Side-chain swaps in an antibody Fv against a heavy-metal-associated domain

The target is a heavy-metal-associated domain-containing protein from a Chthoniobacterales bacterium.

Target sequence: MDTKTVRLDIEGMTCGSCAASVKTALGKLDGVRNVRISFEQKGGTVEFDATKVDEARIVEAVNKAGFKAQQSQES

Starting Fv, numbered sequentially along each chain: VH: EVQLVESGGGLVQPGGSLRLSCATSGFTFSRYWMSWVRQAPGKGLVWIGEVASDGKNTNYTPSLKDQFTISRDNAKNTLYLQMNSLRAEDTAVYYCTRPPPTTPNNGDAEFHYWGQGTLVTVSS VL: DIQMTQSPSSLSASVGDRVTITCRASQDVGDDLNWYQQKPGKAPKLLIYYADSLESGVPSRFSGSGSGTDFTFTISSLQPEDIATYYCQQDFSIFATFGQGTKLEIK

A model of the two together, with the target as the first chain:
């Protein structure tokens, strides 16, 4: 198991139900361990097993759920 | 056996600083998020914040973020809480925790742990 | 911030009674709600996670239910050792929060 964390910027969430939808979509990915989402902060953090999933798949899952995600570029 | 042992609590004057430590054993510390929670005497539990397994991502209760810094040293299996500008309302027992994961298909949920806490008293 | 409101703040019940505590979230938290037990002088102990999943080693008289904003914690038959304060907690958001607690006493 190769555990990594990615911080996402997520546009298009307008309420808590939107954040719940994003979390549900990410929780269906094999290898995702922890997901925390905030619509107020327009983003979240995702812990995952890098042997099973990667940042691109995580971003893609959020986009397919109807939102616009990208990895945060801040250190 | 998983153990979390907090230390570094004690009496401190208002405006002072203190660093708490949480020594961990019995699990691969570098693979887990860690959190701090406090409880003032006779009061409820208050979540302070968390740090990701790699030490780079943190989240804090917004009202506390300017006062507290959570860090970790994965080589020493130790979690830290730096507390600054302490006030009387910061008097509490401080617990370190390994929180449950937030997804149902992760086996780590049944291994949620708390230390026994360390008391911080802020008094003049 | 997601605020968690427990009801009641305290209660007394007899051994063998069914005890119910509720927790309401200020916004949808899905199933990401945990229930903790804290006995006097002790650290909290997780009883229920994901709203309705029993933690390992926890007696089956404890249960949880609910989803979204309204959650219920139940002790089916109260035992003397269940004297404690009970807390709900959401861990859905990047800022986890606890309810204010429910103090349970035995008559």
């Amino acid at each position: 198991m190769d555990t990594k964390t990615v911080r996402l910027d997520i546009e298009g969430m307008t309420c808590g139900s939107c954040a719940a939808s994003v979390k549900t979509a990410l929780g269906k990915l094999d290898g995702v361990r922890n997901v925390r989402i905030s619509f107020e902060q327009k983003g979240g953090t995702v812990e995952f097993d890098a042997t099973k999933v990667d940042e691109a798949r995580i971003v893609e899952a959020v986009n397919k759920a109807g939102f616009k995600a990208q990895q945060s570029q801040e250190s | 056996e998983v153990q979390l042992v907090e230390s570094g609590g004690g009496l401190v004057q208002p405006g002072g600083s203190l660093r708490l430590s949480c020594a961990t054993s019995g699990f691969t510390f570098s693979r887990y998020w860690m959190s701090w929670v406090r409880q003032a005497p006779g009061k409820g539990l208050v979540w302070i914040g968390e740090v990701a397994s790699d030490g780079k991502n943190t989240n804090y209760t917004p009202s506390l973020k300017d006062q507290f810094t959570i860090s970790r040293d994965n080589a020493k299996n130790t979690l830290y809480l730096q507390m600054n500008s302490l006030r009387a309302e910061d008097t509490a027992v401080y617990y370190c925790t390994r929180p449950p994961p937030t997804t149902p298909n992760n086996g780590d949920a049944e291994f949620h742990y708390w230390g026994q806490g360390t008391l911080v008293t802020v008094s003049s | 911030d997601i605020q968690m409101t427990q009801s009641p703040s305290s209660l007394s019940a007899s051994v063998g009674d069914r005890v119910t505590i509720t927790c309401r979230a200020s916004q949808d938290v899905g199933d990401d709600l945990n229930w903790y037990q804290q006995k006097p002088g002790k650290a909290p102990k997780l009883l229920i996670y994901y709203a309705d999943s029993l933690e390992s080693g926890v007696p089956s008289r404890f249960s949880g239910s609910g989803s979204g904003t309204d959650f219920t914690f139940t002790i089916s038959s109260l035992q003397p050792e269940d004297i404690a304060t009970y807390y709900c907690q959401q861990d859905f958001s990047i800022f986890a929060t606890f309810g204010q607690g429910t103090k349970l006493e035995i008559k």

All structures and effects described here are computed predictions, and none has been confirmed by experiment.

1. The first mutant combines heavy T58->S in CDR-H2 with heavy N105->R in CDR-H3, and predicted affinity is essentially unchanged. Heavy 58 hydrogen-bonds to target R7 through its backbone, which serine supplies just as threonine does. Heavy N105 only grazes target G27, L29 and V32, and the arginine finds no lasting partner. The starting design remains the parent, the best design so far and the base for the next swap.

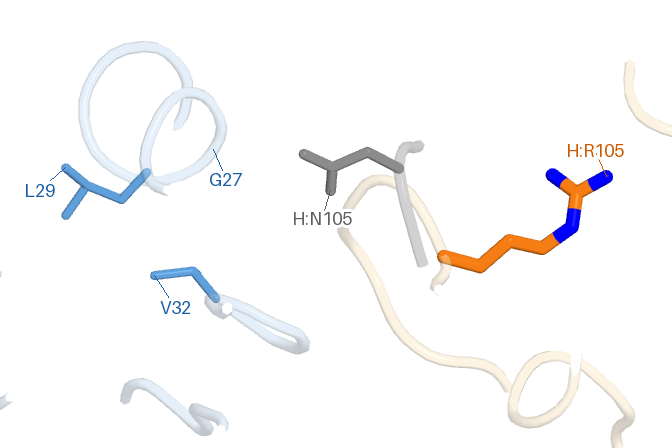
Heavy N105->R with target G27, L29 and V32, showing the old side chain in gray, the new one in orange and target residues in blue. Each close-up shows one of several predicted models, with close polar atoms joined by dashes; the text goes by what most predictions agree on, which may be fewer bonds.

2. Light F92->L, in CDR-L3, is predicted to improve binding. Both residues rest against target helix residues A19, A20 and K23 and form a backbone hydrogen bond with target I37. The smaller leucine may let the Fv settle more favorably: heavy W33 now reaches target N34, the heavy T102 backbone bonds to target K23, and heavy E110 forms a salt bridge with target R33. This mutant becomes the parent.

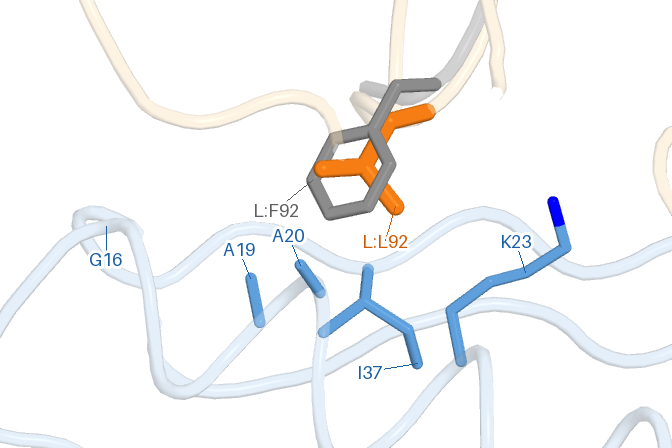
Light F92->L with target A19, A20, K23 and I37.

3. With light I94->F, also in CDR-L3, computed binding goes up. Isoleucine covers target S38, Q41 and G44, and phenylalanine extends that coverage to R36 and G43. Glycines leave the strand backbone exposed, which plausibly suits a flat ring. The salt bridge between heavy E110 and target R33 is lost, but the swap is carried forward.

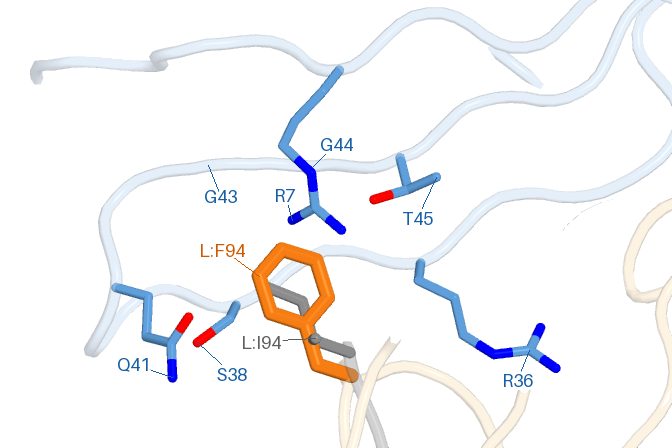
Light I94->F with target R36, S38, Q41, G43 and G44.

4. Light F94->L leaves predicted affinity about level. Leucine gives up target G43 but holds R36, S38, Q41 and G44, while heavy N59 gains a hydrogen bond to target T45. A nonpolar side chain of suitable shape appears sufficient here, even without a ring. The parent keeps phenylalanine.

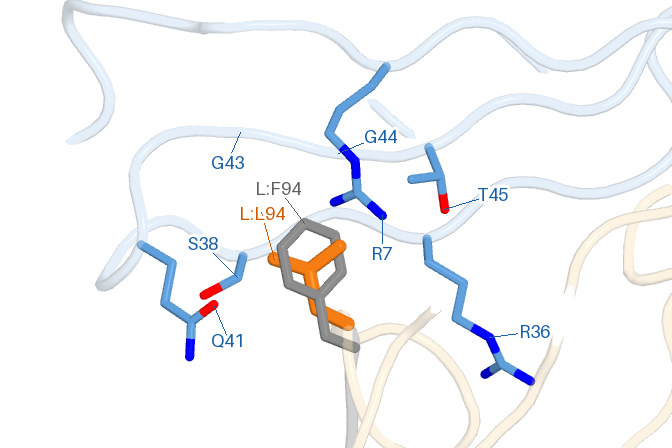
Light F94->L with target R36, S38, Q41, G43 and G44.

5. For light L92->Y, predicted affinity decreases sharply. Leucine fits against target A19, A20 and K23, whereas the mutant yields no reliable complex from which to read contacts. A large ring tipped with a hydroxyl may be too long for this spot on the helix, consistent with the earlier advantage of leucine over phenylalanine. The swap is dropped.

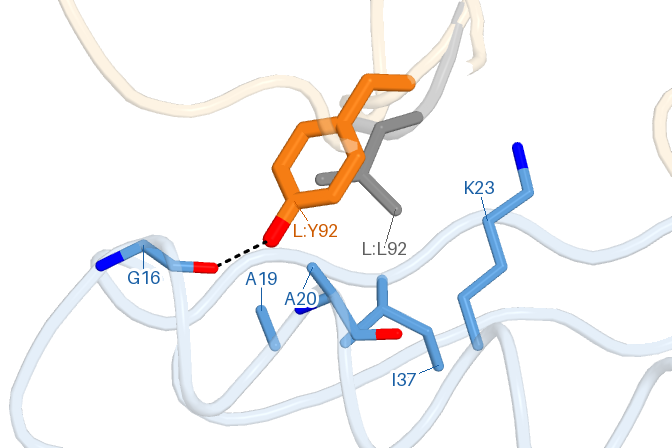
Light L92->Y with target A19, A20, K23 and I37.

6. Heavy S53->Y, in CDR-H2, is predicted to impair binding severely. The serine hydrogen-bonds to target strand residue E47, and with tyrosine the Fv can no longer be placed on the target with confidence. The ring probably removes that short bond and crowds the strand. Serine stays.

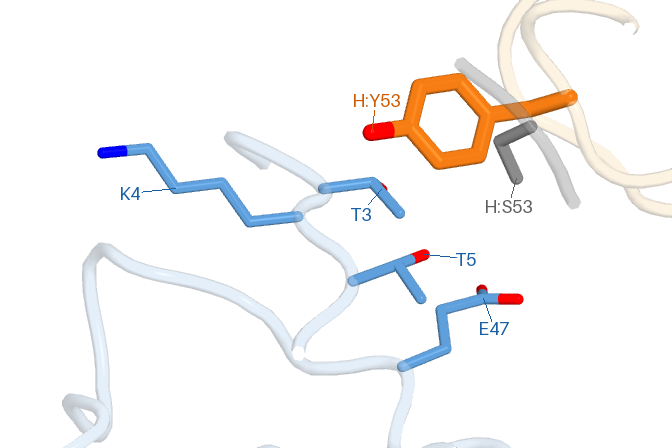
Heavy S53->Y with target T3, K4, T5 and E47.

7. After heavy N105->T, computed binding hardly moves. In the current parent, the asparagine bonds to the backbone of target G27 and L29, while threonine instead touches target M1 and bonds to R33. Heavy T102 and T103 also rearrange their contacts, suggesting that CDR-H3 has alternative arrangements of similar worth. The parent is retained.

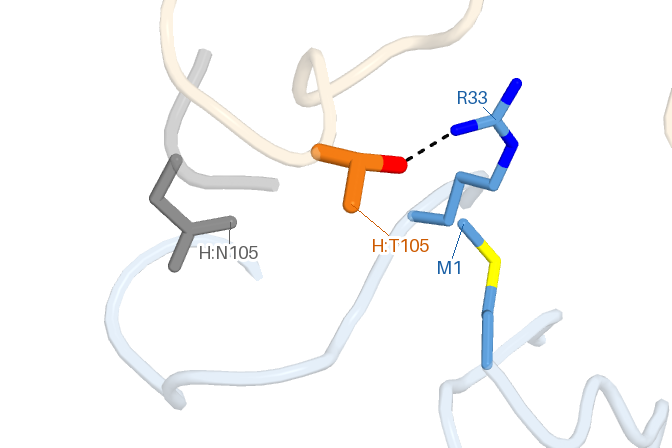
Heavy N105->T with target M1 and R33, the old binder superimposed on the new pose.

8. Heavy N106->F, in CDR-H3, makes no clear difference to predicted affinity. The asparagine only brushes target K52. Phenylalanine lies against target R33, and heavy T103 gains contact with target V32, but this added packing brings no evident benefit. The swap is not kept.

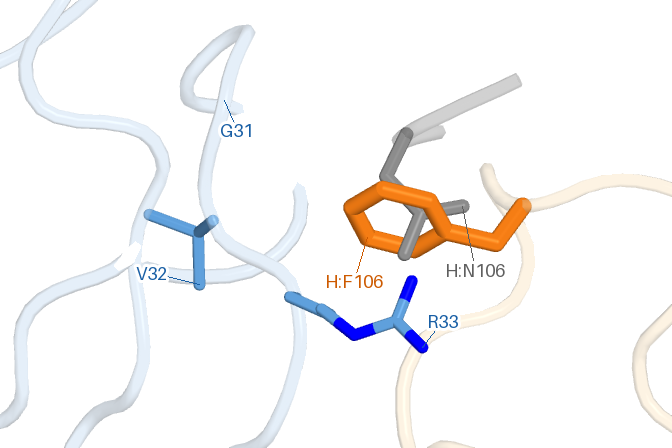
Heavy N106->F with target G31, V32 and R33.

9. Heavy R31->G, in CDR-H1, is predicted to be roughly neutral for binding. Arginine leans on target M1 and bonds through its backbone to target R33, whereas glycine makes only glancing contact with target T3, R33 and E47. The arginine's contacts therefore seem dispensable. The parent stays as it is.

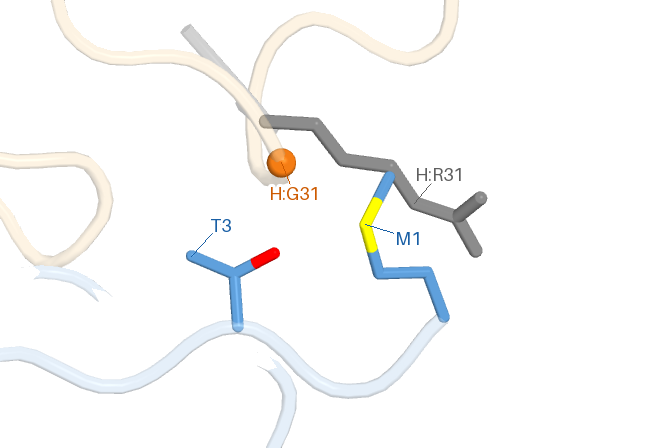
Heavy R31->G with target M1 and T3.

10. Heavy T102->D and heavy T103->D enter CDR-H3 together, and computed binding holds steady. Heavy D102 keeps the bonds to target N34 and V35 and adds salt bridges with target K23 and R36. Heavy D103, however, loses the threonine's packing on target G27 and V35 and its bonds to the backbone of V32 and R33. A gain may be cancelling a loss, but neither swap is tested alone. Neither is adopted.

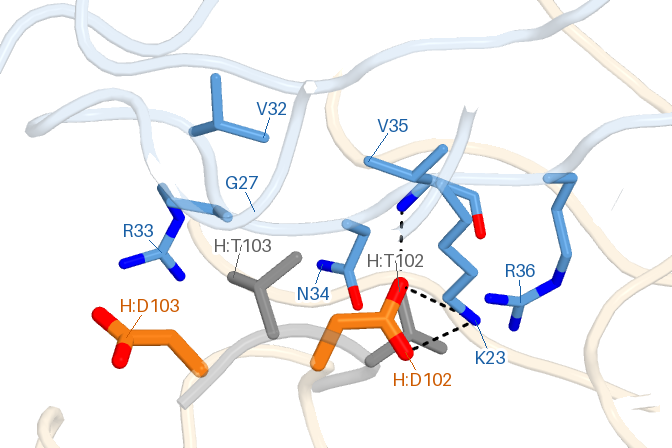
Heavy T102->D and T103->D with target K23, G27 and V32 through R36.

11. With heavy A109->D, in CDR-H3, predicted affinity increases. Neither residue stays in touch with the target, so direct contacts do not explain the result. Heavy T102 exchanges its bond to target K23 for a backbone bond with R33 and packing on N34. The aspartate may influence the loop's shape or complement this basic face of the target from a distance. It joins the parent.

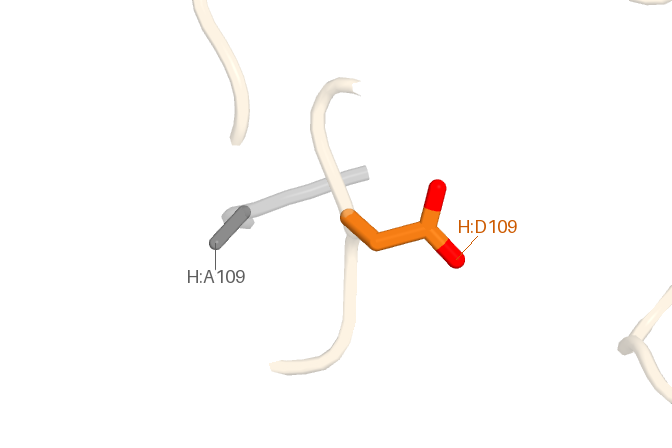
Heavy A109->D, with no target residue near enough to draw.

12. Heavy P100->R, in the same loop, is predicted to improve binding. Both residues merely skim target N34, so the effect is probably indirect. Removing proline's backbone constraint may help its neighbors settle: heavy P101 now meets target R33, heavy T103 meets target V32, and heavy T102 regains its bond to target K23. Heavy T102 packing on target N34 and a light D91 bond to target K23 are lost. This mutant is the new parent.

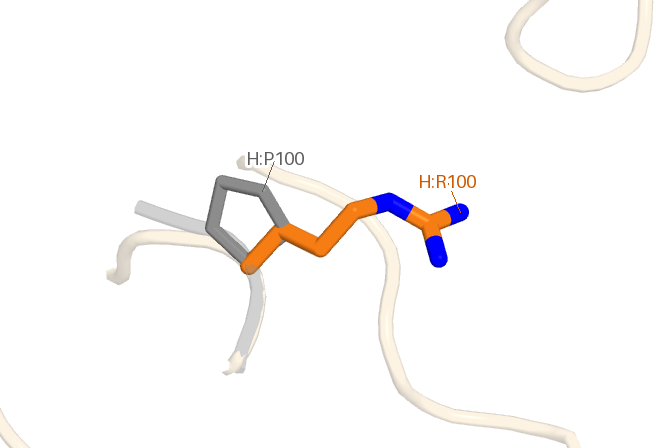
Heavy P100->R, with no target residue within drawing range.

13. Light L92->N leaves computed binding much the same. The leucine's contacts with target A19, A20, K23 and I37 give way to packing on target G16 and a hydrogen bond to its backbone. In CDR-H2, contacts with target T5 are lost, and heavy N57 replaces heavy N59 as a partner of target R7. Modest size may matter more than hydrophobicity at light 92. Leucine is retained.

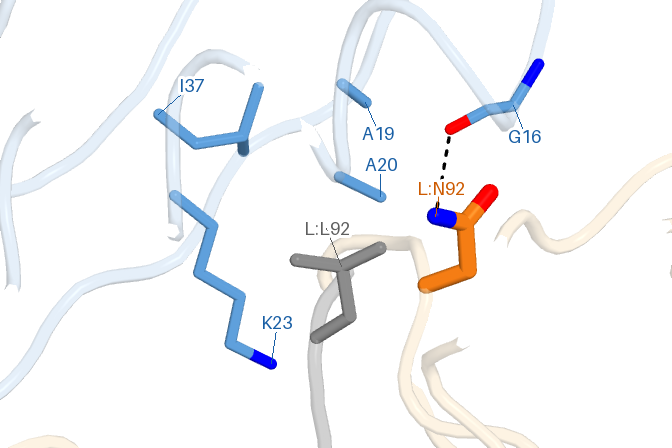
Light L92->N with target G16, A19, A20, K23 and I37.

14. With light F94->R, computed binding goes down steeply. Arginine still touches target S38 and Q41 and hydrogen-bonds to the latter, but it loses the ring's packing on target R36, G43 and G44. It also puts a positive charge close to target R7. Repulsion and lost coverage likely outweigh the new bond, and the swap is discarded.

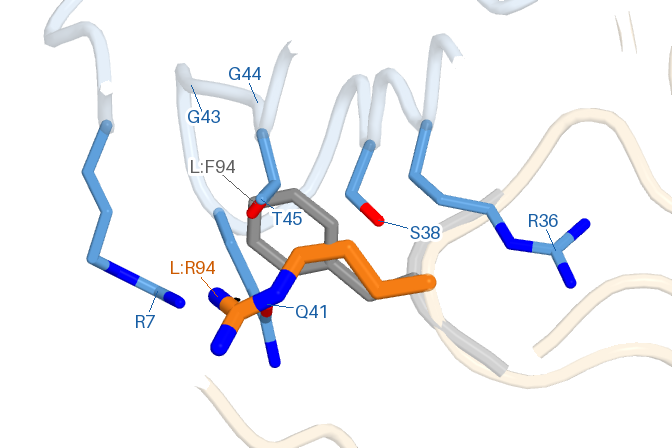
Light F94->R with target R7, R36, S38, Q41, G43 and G44.

15. Heavy R31->E produces a large decrease in predicted affinity. In this parent, the arginine has only faint contact with target M1, T3, R33 and E47, and glutamate holds none steadily. The pose shifts, with heavy A52 and N57 losing their packing on target T5 and heavy P101 leaving target R33, though other contacts form. Since glycine is tolerated in an earlier parent, the added negative charge is the likelier cause, perhaps through repulsion from target E47. Arginine stays.

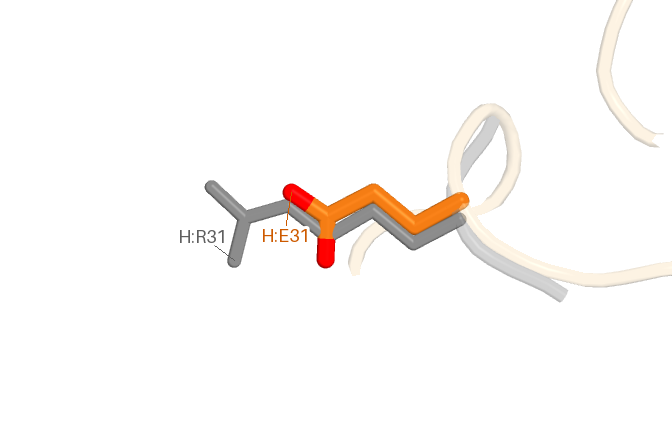
Heavy R31->E, the old binder superimposed on the new pose, with no target residue near enough to draw.

16. Heavy T102->N is paired with light A96->L in CDR-L3, and predicted affinity increases. The asparagine keeps hydrogen bonds to target K23, N34 and V35, loses the backbone bond with R33 and adds packing against K23. The longer leucine lies against target R36, which alanine scarcely reaches. Light L92 also gains packing on target I37, while heavy W33 loses its hydrogen bond to target E47. Fuller packing may explain the gain, but neither swap can be credited alone. Both are carried forward.

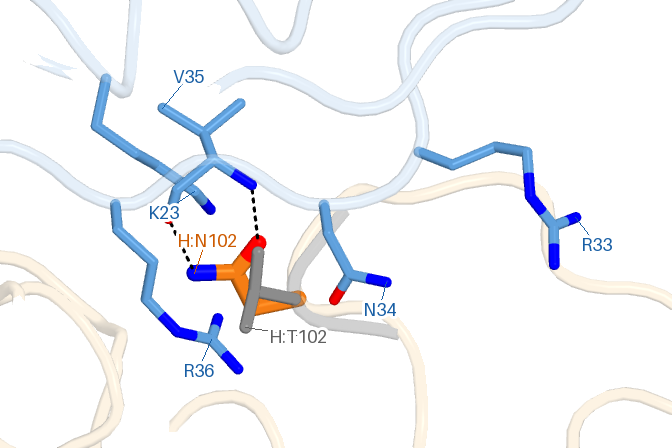
Heavy T102->N with target K23 and R33 through R36.

17. Heavy G107->V, in CDR-H3, is predicted to impair binding greatly. The glycine has no persistent contact with the target, and the mutant gives no dependable pose, so contacts offer no explanation. Glycine may permit a turn or a tight fit within the loop that branched valine cannot. The parent is retained.

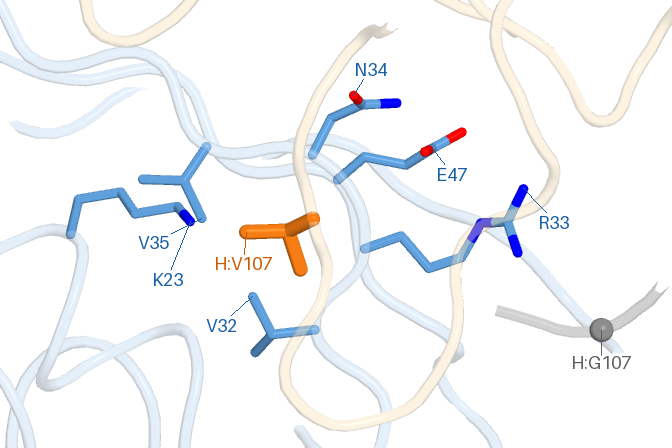
Heavy G107->V superimposed on the earlier design's pose, with target K23, V32 through V35 and E47.

The best design overall is mutant 16, which carries heavy P100->R, T102->N and A109->D with light F92->L, I94->F and A96->L. Its predicted binding is far better than that of the starting Fv, and its interface is modelled with confidence.

Final Fv: VH: EVQLVESGGGLVQPGGSLRLSCATSGFTFSRYWMSWVRQAPGKGLVWIGEVASDGKNTNYTPSLKDQFTISRDNAKNTLYLQMNSLRAEDTAVYYCTRPRPNTPNNGDDEFHYWGQGTLVTVSS VL: DIQMTQSPSSLSASVGDRVTITCRASQDVGDDLNWYQQKPGKAPKLLIYYADSLESGVPSRFSGSGSGTDFTFTISSLQPEDIATYYCQQDLSFFLTFGQGTKLEIK

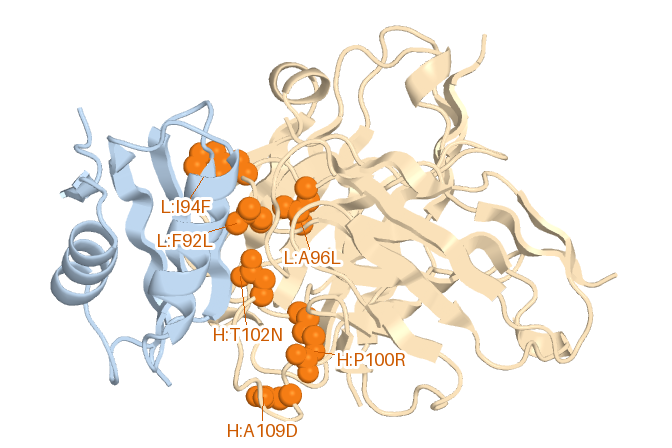
The final complex, with the target in pale blue, the Fv in pale orange and side chains that differ from the start as orange spheres.

Against this target, the predictions favor a CDR-L3 with nonpolar side chains matched to each surface. Light 92 suits a medium-sized residue against the target helix at A19, A20 and K23, with leucine preferred to phenylalanine and polar asparagine also tolerated. Light 94 suits phenylalanine or leucine over target R36, S38, Q41 and G44. Leucine at light 96, beside target R36, is favored in combination with asparagine at heavy 102.

On the heavy chain, the modelled interface uses small polar residues at 102 and 103 to bond with the target from V32 to V35, while heavy W33 covers target N34, R36, T45 and E47. Acidic residues meet the target's basic ones: heavy E50 pairs with R36, heavy E110 with R33 and light D32 with K23, although no swap tests these pairs. Arginine at heavy 100 and aspartate at heavy 109 are favored despite little or no direct contact, and heavy 105 and 106 tolerate the swaps tried.

The predictions argue against tyrosine at light 92 or heavy 53, a positive charge at light 94 near target R7, a negative charge at heavy 31, and valine in place of the glycine at heavy 107.